Researcher: The target is a MutT/Nudix family protein from Geomicrobium: MSQQKVTAYITREYAGETQLLTLTSEDTNWAGVEVPGGTVDPGETLEQALYREIAEESGICKNQLTLVKYLGHNTYQSRTTQEIMIRHNYHLIFTGDSKHVFTHSVESNDIDHGWLYHYEWKTIYNKHVIKLADKLQPGLVELYKLL

The starting minibinder is: LRDLPKRLRLLIRDRDGRERTYDIDLRDVDVSIMHGPDGSTSLFVFFRDDDGDDDFVAPFFGDDDDDDDFDNYDDVDFFDDDVEEVLSAEFFDD

Modelled complex:
């Protein structure tokens, strides 16, 4: 059995620099630095899931984004469920207006939505790969090959 | 996931210019296989966090045939503050 996930590596050009949109959560400091993403729902295409997850987690809408390239996929085994995870990685360019840092509250149909994601646009420096959470690092390495 | 060899030996150059050898038991780590859009494959290895130290991400190298051996990866990526470059990687079983 496998689960499919999508991951968004969103960049922008600002003041002559390329920046990557990253996030952290105060409730999960051991998750590390992440990027938007999540599980593909039944009946969704990968691109439908990609834009849905970006909007839900960051508030960034599809009309503010340009999908640039599929970065490939990485597989791993979930430690807790033993399921094989298949993570599809995408590069997108943000074309809207955004502060360097902002917060977004996750909207949920369930009782639990007090979670705040803290977003930051981190500058990409040559040859220095930003450290992300383990499962997100492979897609970022692929992105760096294109920059 | 593919069947992995039991062990990985890395020769690295650290940021001080010194060469070091790491001997990694792949059964004790988490792995991810990256399939690039160009058809390349990469093995990522993550040490479990049990001592508060940063985990290693082991590198890999490219394949040269289809015999489904342990050497099928095009690159092995390694992320450690002390590592400047991976010089070689060798899979082996004891």
């Amino acid at each position: 059995m496998s689960q499919q996930k999508v991951t968004a590596y969103i960049t922008r050009e600002y003041a002559g620099e390329t920046q990557l949109l990253t996030l952290t959560s105060e409730d999960t400091n051991w998750a590390g630095v992440e990027v938007p993403g999540g599980t593909v729902d039944p009946g969704e295409t990968l691109e439908q899931a990609l834009y849905r997850e970006i909007a839900e987690e960051s508030g960034i809408c599809k009309n503010q984004l340009t999908l640039v390239k599929y970065l490939g996929h990485n597989t791993y085994q979930s430690r807790t469920t033993q399921e094989i995870m298949i993570r599809h990685n995408y590069h997108l360019i943000f074309t809207g207006d955004s502060k360097h840092v902002f917060t977004h509250s996750v909207e949920s149909n369930d009782i639990d939505h007090g979670w705040l994601y803290h977003y930051e646009w981190k500058t990409i420096y040559n040859k220095h790969v930003i450290k992300l959470a383990d499962k997100l690092q492979p897609g970022l390495v692929e992105l760096y090959k294109l920059l | 996931l593919r069947d992995l060899p039991k062990r990985l030996r890395l020769l690295i150059r650290d940021r001080d210019g010194r060469e070091r050898t790491y001997d990694i038991d792949l059964r004790d780590v988490d792995v991810s296989i990256m399939h690039g859009p160009d058809g390349s494959t990469s093995l990522f290895v993550f040490f479990r966090d049990d001592d508060g130290d940063d985990d290693f991400v082991a590198p890999f190298f490219g394949d040269d045939d289809d015999d489904d051996d342990f050497d099928n990866y095009d690159d092995v990526d390694f992320f450690d503050d002390d590592v400047e470059e991976v010089l070689s990687a060798e899979f082996f079983d004891d």

Where does it sit?

Modeller: Binder residues 32 to 35 pair with the target strand around His73 to Thr75, while binder Met34, Phe44 and Phe46 cover the helical surface around target Pro138. All structures and binding changes here are computed, not measured.

Researcher: Binder Asp30 forms a salt bridge with target Arg79, Gly36 grazes target Leu71, Gly72 and Glu142, and Arg48 has no lasting contact. Does D30Y/G36M/R48M make a better binder?

Modeller: No, a worse one, by prediction, with no reliable pose. Losing the salt bridge or crowding position 36 could be responsible.

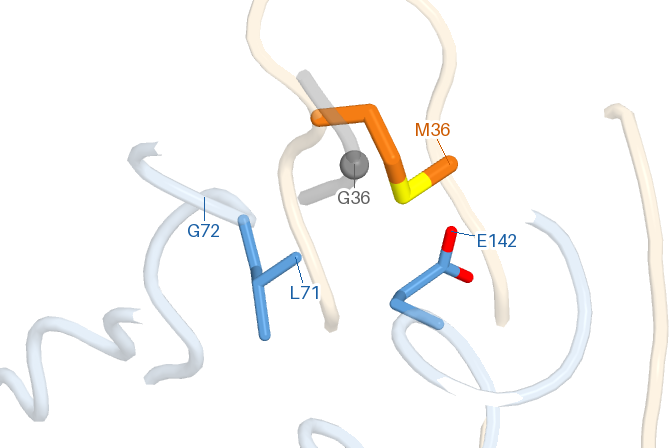
G36M beside target Leu71, Gly72 and Glu142, with the old side chain gray, the new one orange and target residues blue. In every panel, a dashed line is a polar contact in that particular model; only those that persist from model to model count as bonds in the text.

Researcher: Binder Asp55 lies near target Asp134. With D55N, does the binder hold on any differently?

Modeller: Yes, it is predicted to hold better. Asn55 brushes target Lys131, and binder Phe56 now rests against target Gln137. Removing repulsion between the aspartates probably helps. This becomes the parent, the design that later changes build on.

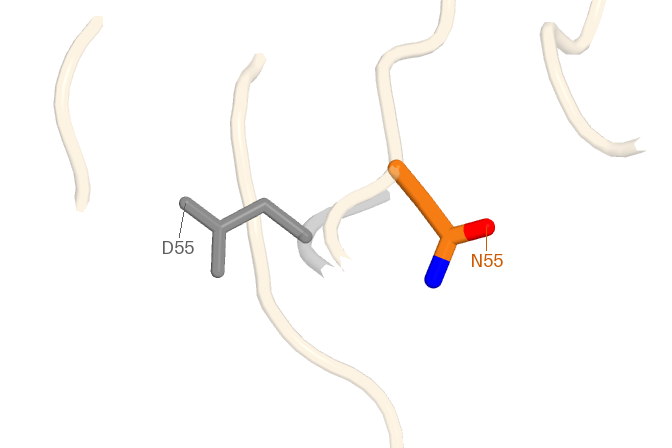
D55N, with the old binder laid onto the new pose.

Researcher: Binder Ser40 grazes target Glu142 and Lys145, Asp54 has a backbone hydrogen bond to target Lys131, and Asp77 has no steady partner. Would S40N/D54W/D77E be an upgrade?

Modeller: No, more of a wash in the prediction, so the parent stays. Asn40 loses contact, Trp54 keeps the backbone bond, Glu77 forms a salt bridge with target Lys127, and binder Asp81 meets target His128. Extra contacts need not bring a net gain.

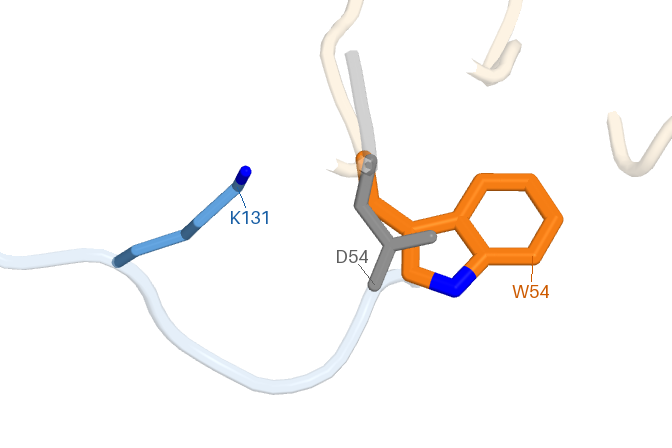
D54W beside target Lys131.

Researcher: Binder Phe44 lies against target Pro138 and Val141, and Phe60 just reaches target Lys145. Should I prioritize F44M/F60Q?

Modeller: No, predicted binding falls sharply, and the pose becomes uncertain. The rings may support the hydrophobic contact or the binder's own sheet, but their effects aren't separated.

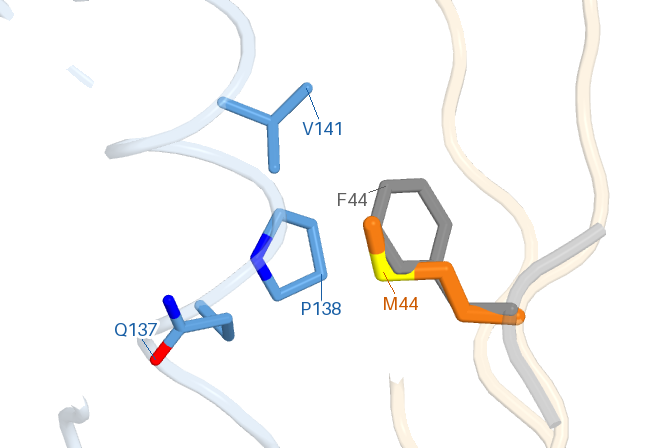
F44M with target Gln137, Pro138 and Val141.

Researcher: Binder Pro37 contacts target Leu71 and Glu142, Phe44 covers target Pro138 and Val141, and Phe46 covers target Asp134, Gln137 and Pro138. Does P37T/F44M/F46N improve binding?

Modeller: No, it is predicted to weaken. Thr37 meets target Tyr70 and Leu71, and Met44 keeps its partners, so methionine there doesn't always undo the pose. Asn46 only skims target Asp134, and binder Ser32 loses its hydrogen bonds. Binder Asp38 pairs with target Lys145 but nears the like-charged Glu142. Reduced helix coverage and lost bonds plausibly outweigh the gains.

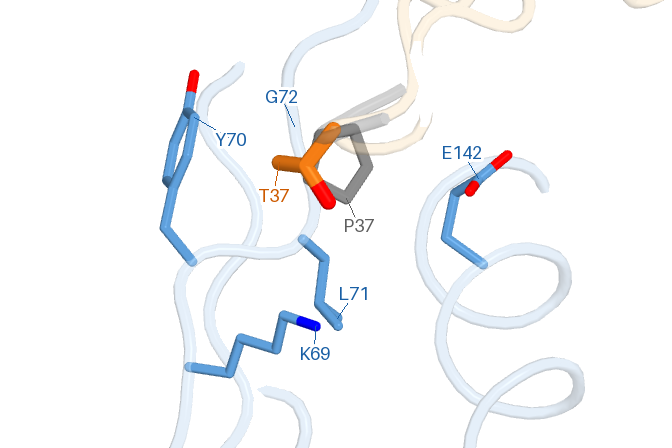
P37T with target Tyr70, Leu71 and Glu142.

Researcher: Binder Phe56 rests on target Gln137 and Val141, and Asp81 grazes target His128. Does F56I/D81F change the hold?

Modeller: Yes, the modelled binder loses hold. Neither new residue keeps a steady contact, and the pose moves, bringing binder Arg48 near the similarly positive target Arg79. Isoleucine may be too short to reach the helix, though D81F could also contribute.

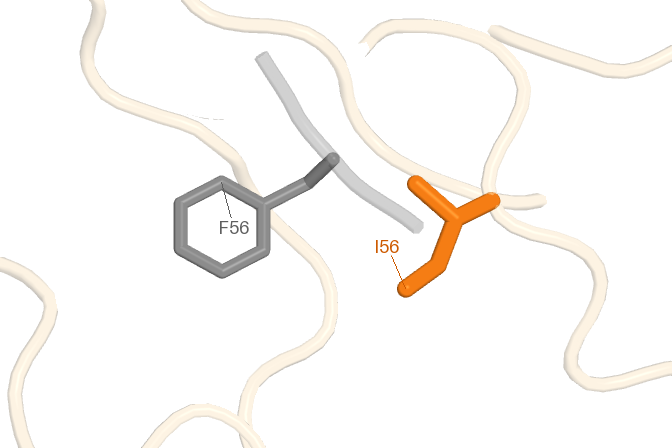
F56I, with the old binder laid onto the new pose.

Researcher: Binder Phe44 and Phe46 both sit on the helix around target Pro138. Would F44V/F46K be an upgrade?

Modeller: No, a large predicted downgrade, without a dependable pose. Shrinking one side chain and charging the other probably dismantles the hydrophobic patch.

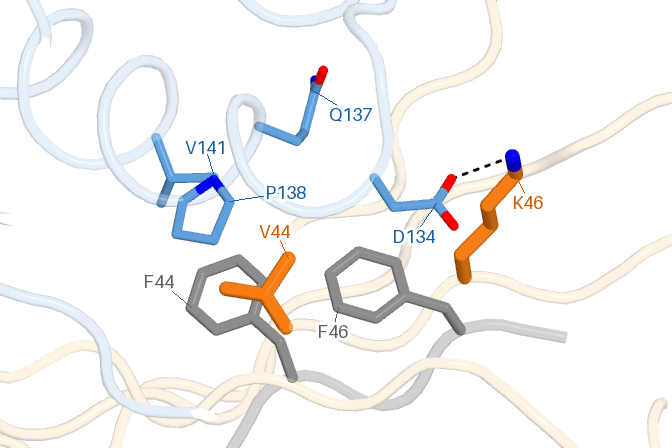
F44V/F46K with target Asp134, Gln137, Pro138 and Val141.

Researcher: Back to binder Phe56, against target Gln137 and Val141. Should I prioritize F56W?

Modeller: No particular reason; predicted binding is essentially unchanged, and Phe56 stays. Tryptophan touches the same residues, suggesting either aromatic ring spans the gap.

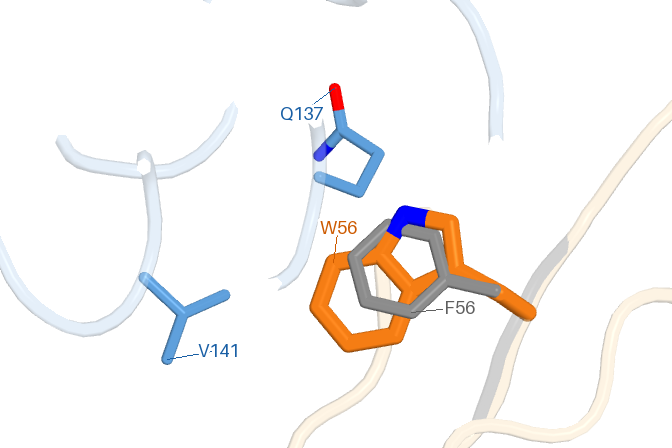
F56W against target Gln137 and Val141.

Researcher: Binder Ser32 hydrogen-bonds to target Asn74 and the Thr75 backbone. Does S32F make a better binder?

Modeller: No, it is computed to be worse. Phe32 leans on target Tyr76, Asp134 and Lys135, but the binder shifts and its Phe56 leaves target Gln137. The ring cannot replace serine's hydrogen bonds and probably needs too much room.

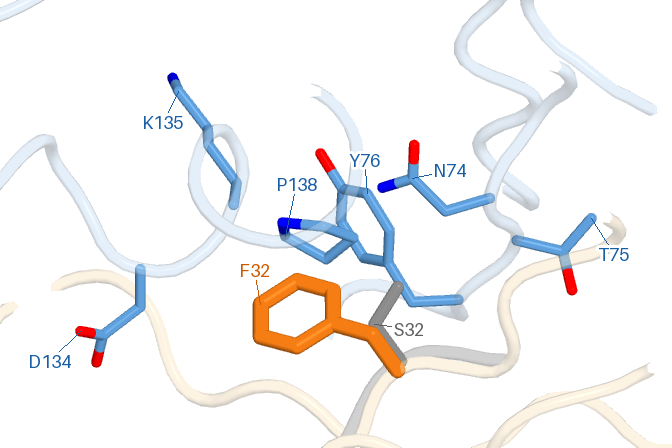
S32F with target Asn74, Thr75, Tyr76, Asp134 and Lys135.

Researcher: Binder Asp30 pairs with target Arg79 but also lies near Asp134, while binder Gly36 skims target Leu71, Gly72 and Glu142. Does D30N/G36N alter the hold?

Modeller: Yes, the predicted hold improves, making this the parent. Asn30 hydrogen-bonds to target Asp134, Asn36 grazes target Glu142, and binder Pro37 gains target Gly72. Turning repulsion into a hydrogen bond may explain it, though neither change is isolated. The salt bridge appears dispensable, so the first mutant may have suffered from its bulkier replacements or from R48M.

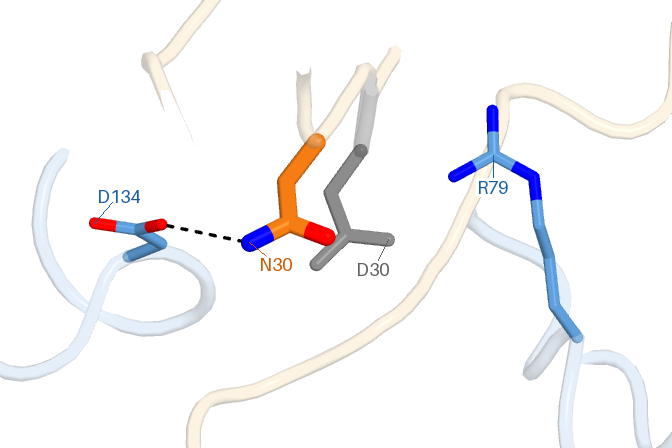
D30N with target Arg79 and Asp134.

Researcher: Binder Arg27 just reaches target Arg79, while Arg2 and Ala58 have no lasting target contact. Would R2P/R27A/A58V be an upgrade?

Modeller: Yes, a predicted upgrade, and the new parent. Ala27 makes a backbone hydrogen bond with target Arg79, while Pro2 and Val58 gain no steady partners. Removing a positive charge near that arginine may help, as might effects on the binder's fold.

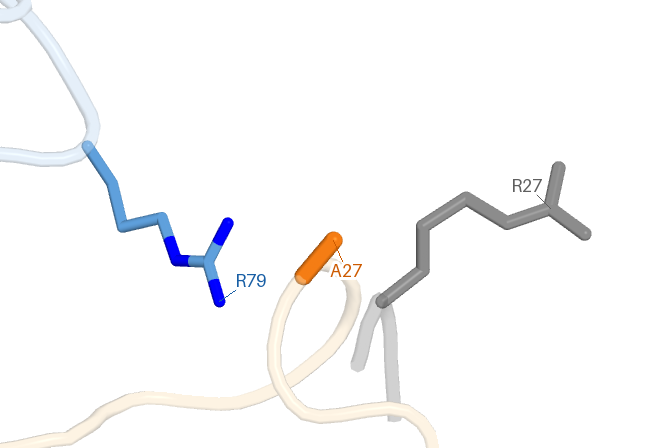
R27A beside target Arg79.

Researcher: Binder Ile33 pairs backbone to backbone with target Thr75, and Phe44 covers target Pro138 and Val141. Should I prioritize I33E/F44E?

Modeller: No, expected binding drops steeply, and no convincing pose emerges. Burying glutamate against proline and valine is probably costly, and Glu33 may also unsettle the paired strand.

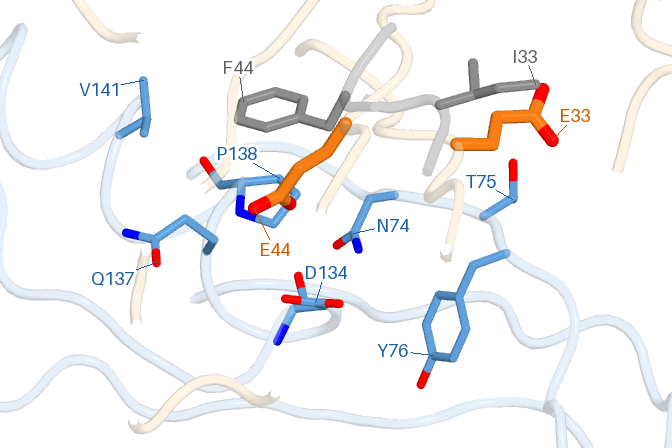
I33E/F44E laid onto the parent's pose, with target Thr75, Pro138 and Val141.

Researcher: Neither binder Pro59 nor Asp77 touches the target consistently. Does P59V/D77R make a better binder?

Modeller: Yes, in the prediction it does, and it becomes the parent. Neither new residue gains a steady contact, and binder Phe79 loses target Val141, so the contacts don't explain it. Valine suits a strand better than proline, which might steady the binder.

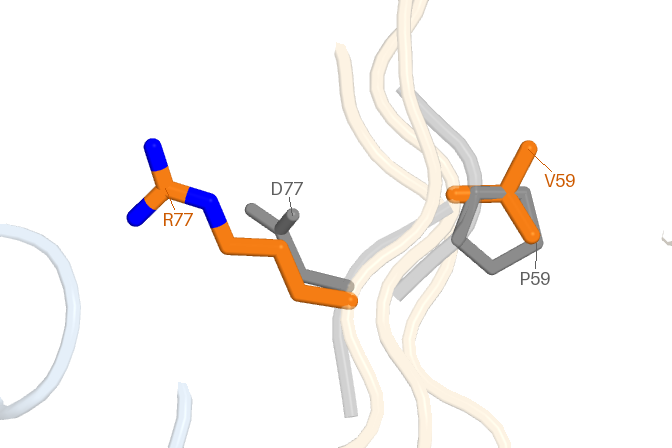
The binder changes P59V/D77R.

Researcher: Binder His35 lies against target His73, and their backbones hydrogen-bond. Does H35R change the hold?

Modeller: Not really; it is modelled about the same, so His35 stays. Arg35 keeps both interactions, while binder Met34 picks up target His73 and binder Pro37 picks up target Glu142. The backbone pairing probably matters more than which of these side chains is present.

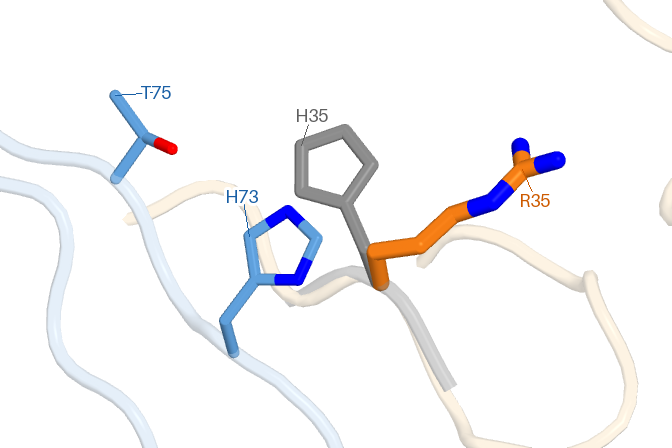
H35R with target His73 and Thr75.

Researcher: Binder Ser32 bonds to target Asn74 and Thr75, Asp54 has its backbone bond to target Lys131, and Asp81 now touches and hydrogen-bonds to target His128. Would S32Y/D54T/D81H be an upgrade?

Modeller: No, a large predicted downgrade. Tyr32 trades serine's bonds for contact with target Tyr76, Asp134 and Lys135. Thr54 keeps its bond, but His81 loses its partner, and binder Asn30 no longer rests on target Arg79. The resemblance to S32F implicates the ring, with D81H possibly adding to the cost.

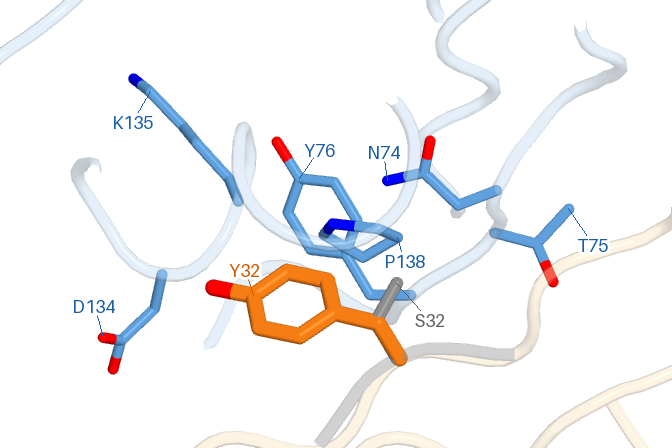
S32Y with target Asn74, Thr75, Tyr76, Asp134 and Lys135.

Researcher: Binder Phe70 sits in a loop without a steady target partner. Should I prioritize F70Y?

Modeller: No particular reason; computed binding stays about level, and Phe70 remains. The tyrosine finds no partner either, presumably leaving its hydroxyl nothing to contribute.

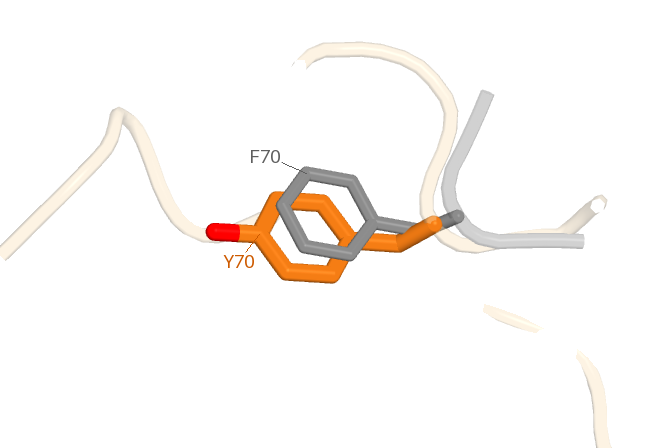
The binder change F70Y.

Researcher: Which design comes out best overall?

Modeller: The one carrying R2P/R27A/D30N/G36N/D55N/A58V/P59V/D77R, which has a confidently modelled interface and is predicted to bind far better than the start: LPDLPKRLRLLIRDRDGRERTYDIDLADVNVSIMHNPDGSTSLFVFFRDDDGDDNFVVVFFGDDDDDDDFDNYDDVRFFDDDVEEVLSAEFFDD

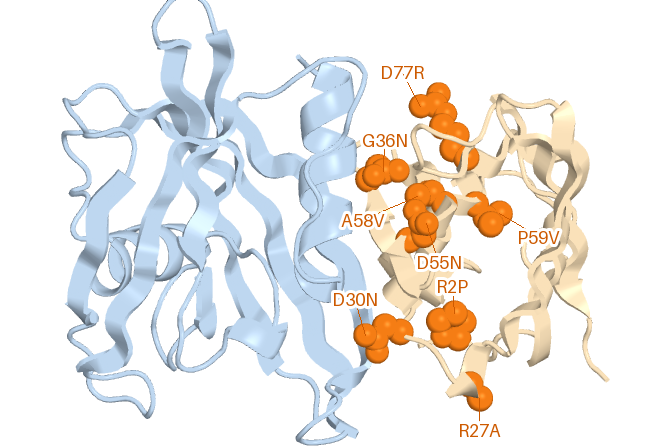
The final complex, with the target pale blue, the binder pale orange and side chains that differ from the start as orange spheres.

Researcher: What does this target want from a binder?

Modeller: The predictions favor a strand whose positions 33 and 35 pair with the backbone of target Thr75 and His73, with a small hydrogen-bonding serine at 32. They favor hydrophobic cover over target Pro138 and Val141 and their neighbours, supplied by binder Met34, Phe44, Phe46 and an aromatic residue at 56. Near target Asp134, they favor neutral amides over aspartates at binder positions 55 and, less certainly, 30. Binder Asp81 is worth keeping for its bond to target His128. They argue against rings at binder position 32 and, from combined changes only, against smaller or charged replacements for the phenylalanines facing the helix.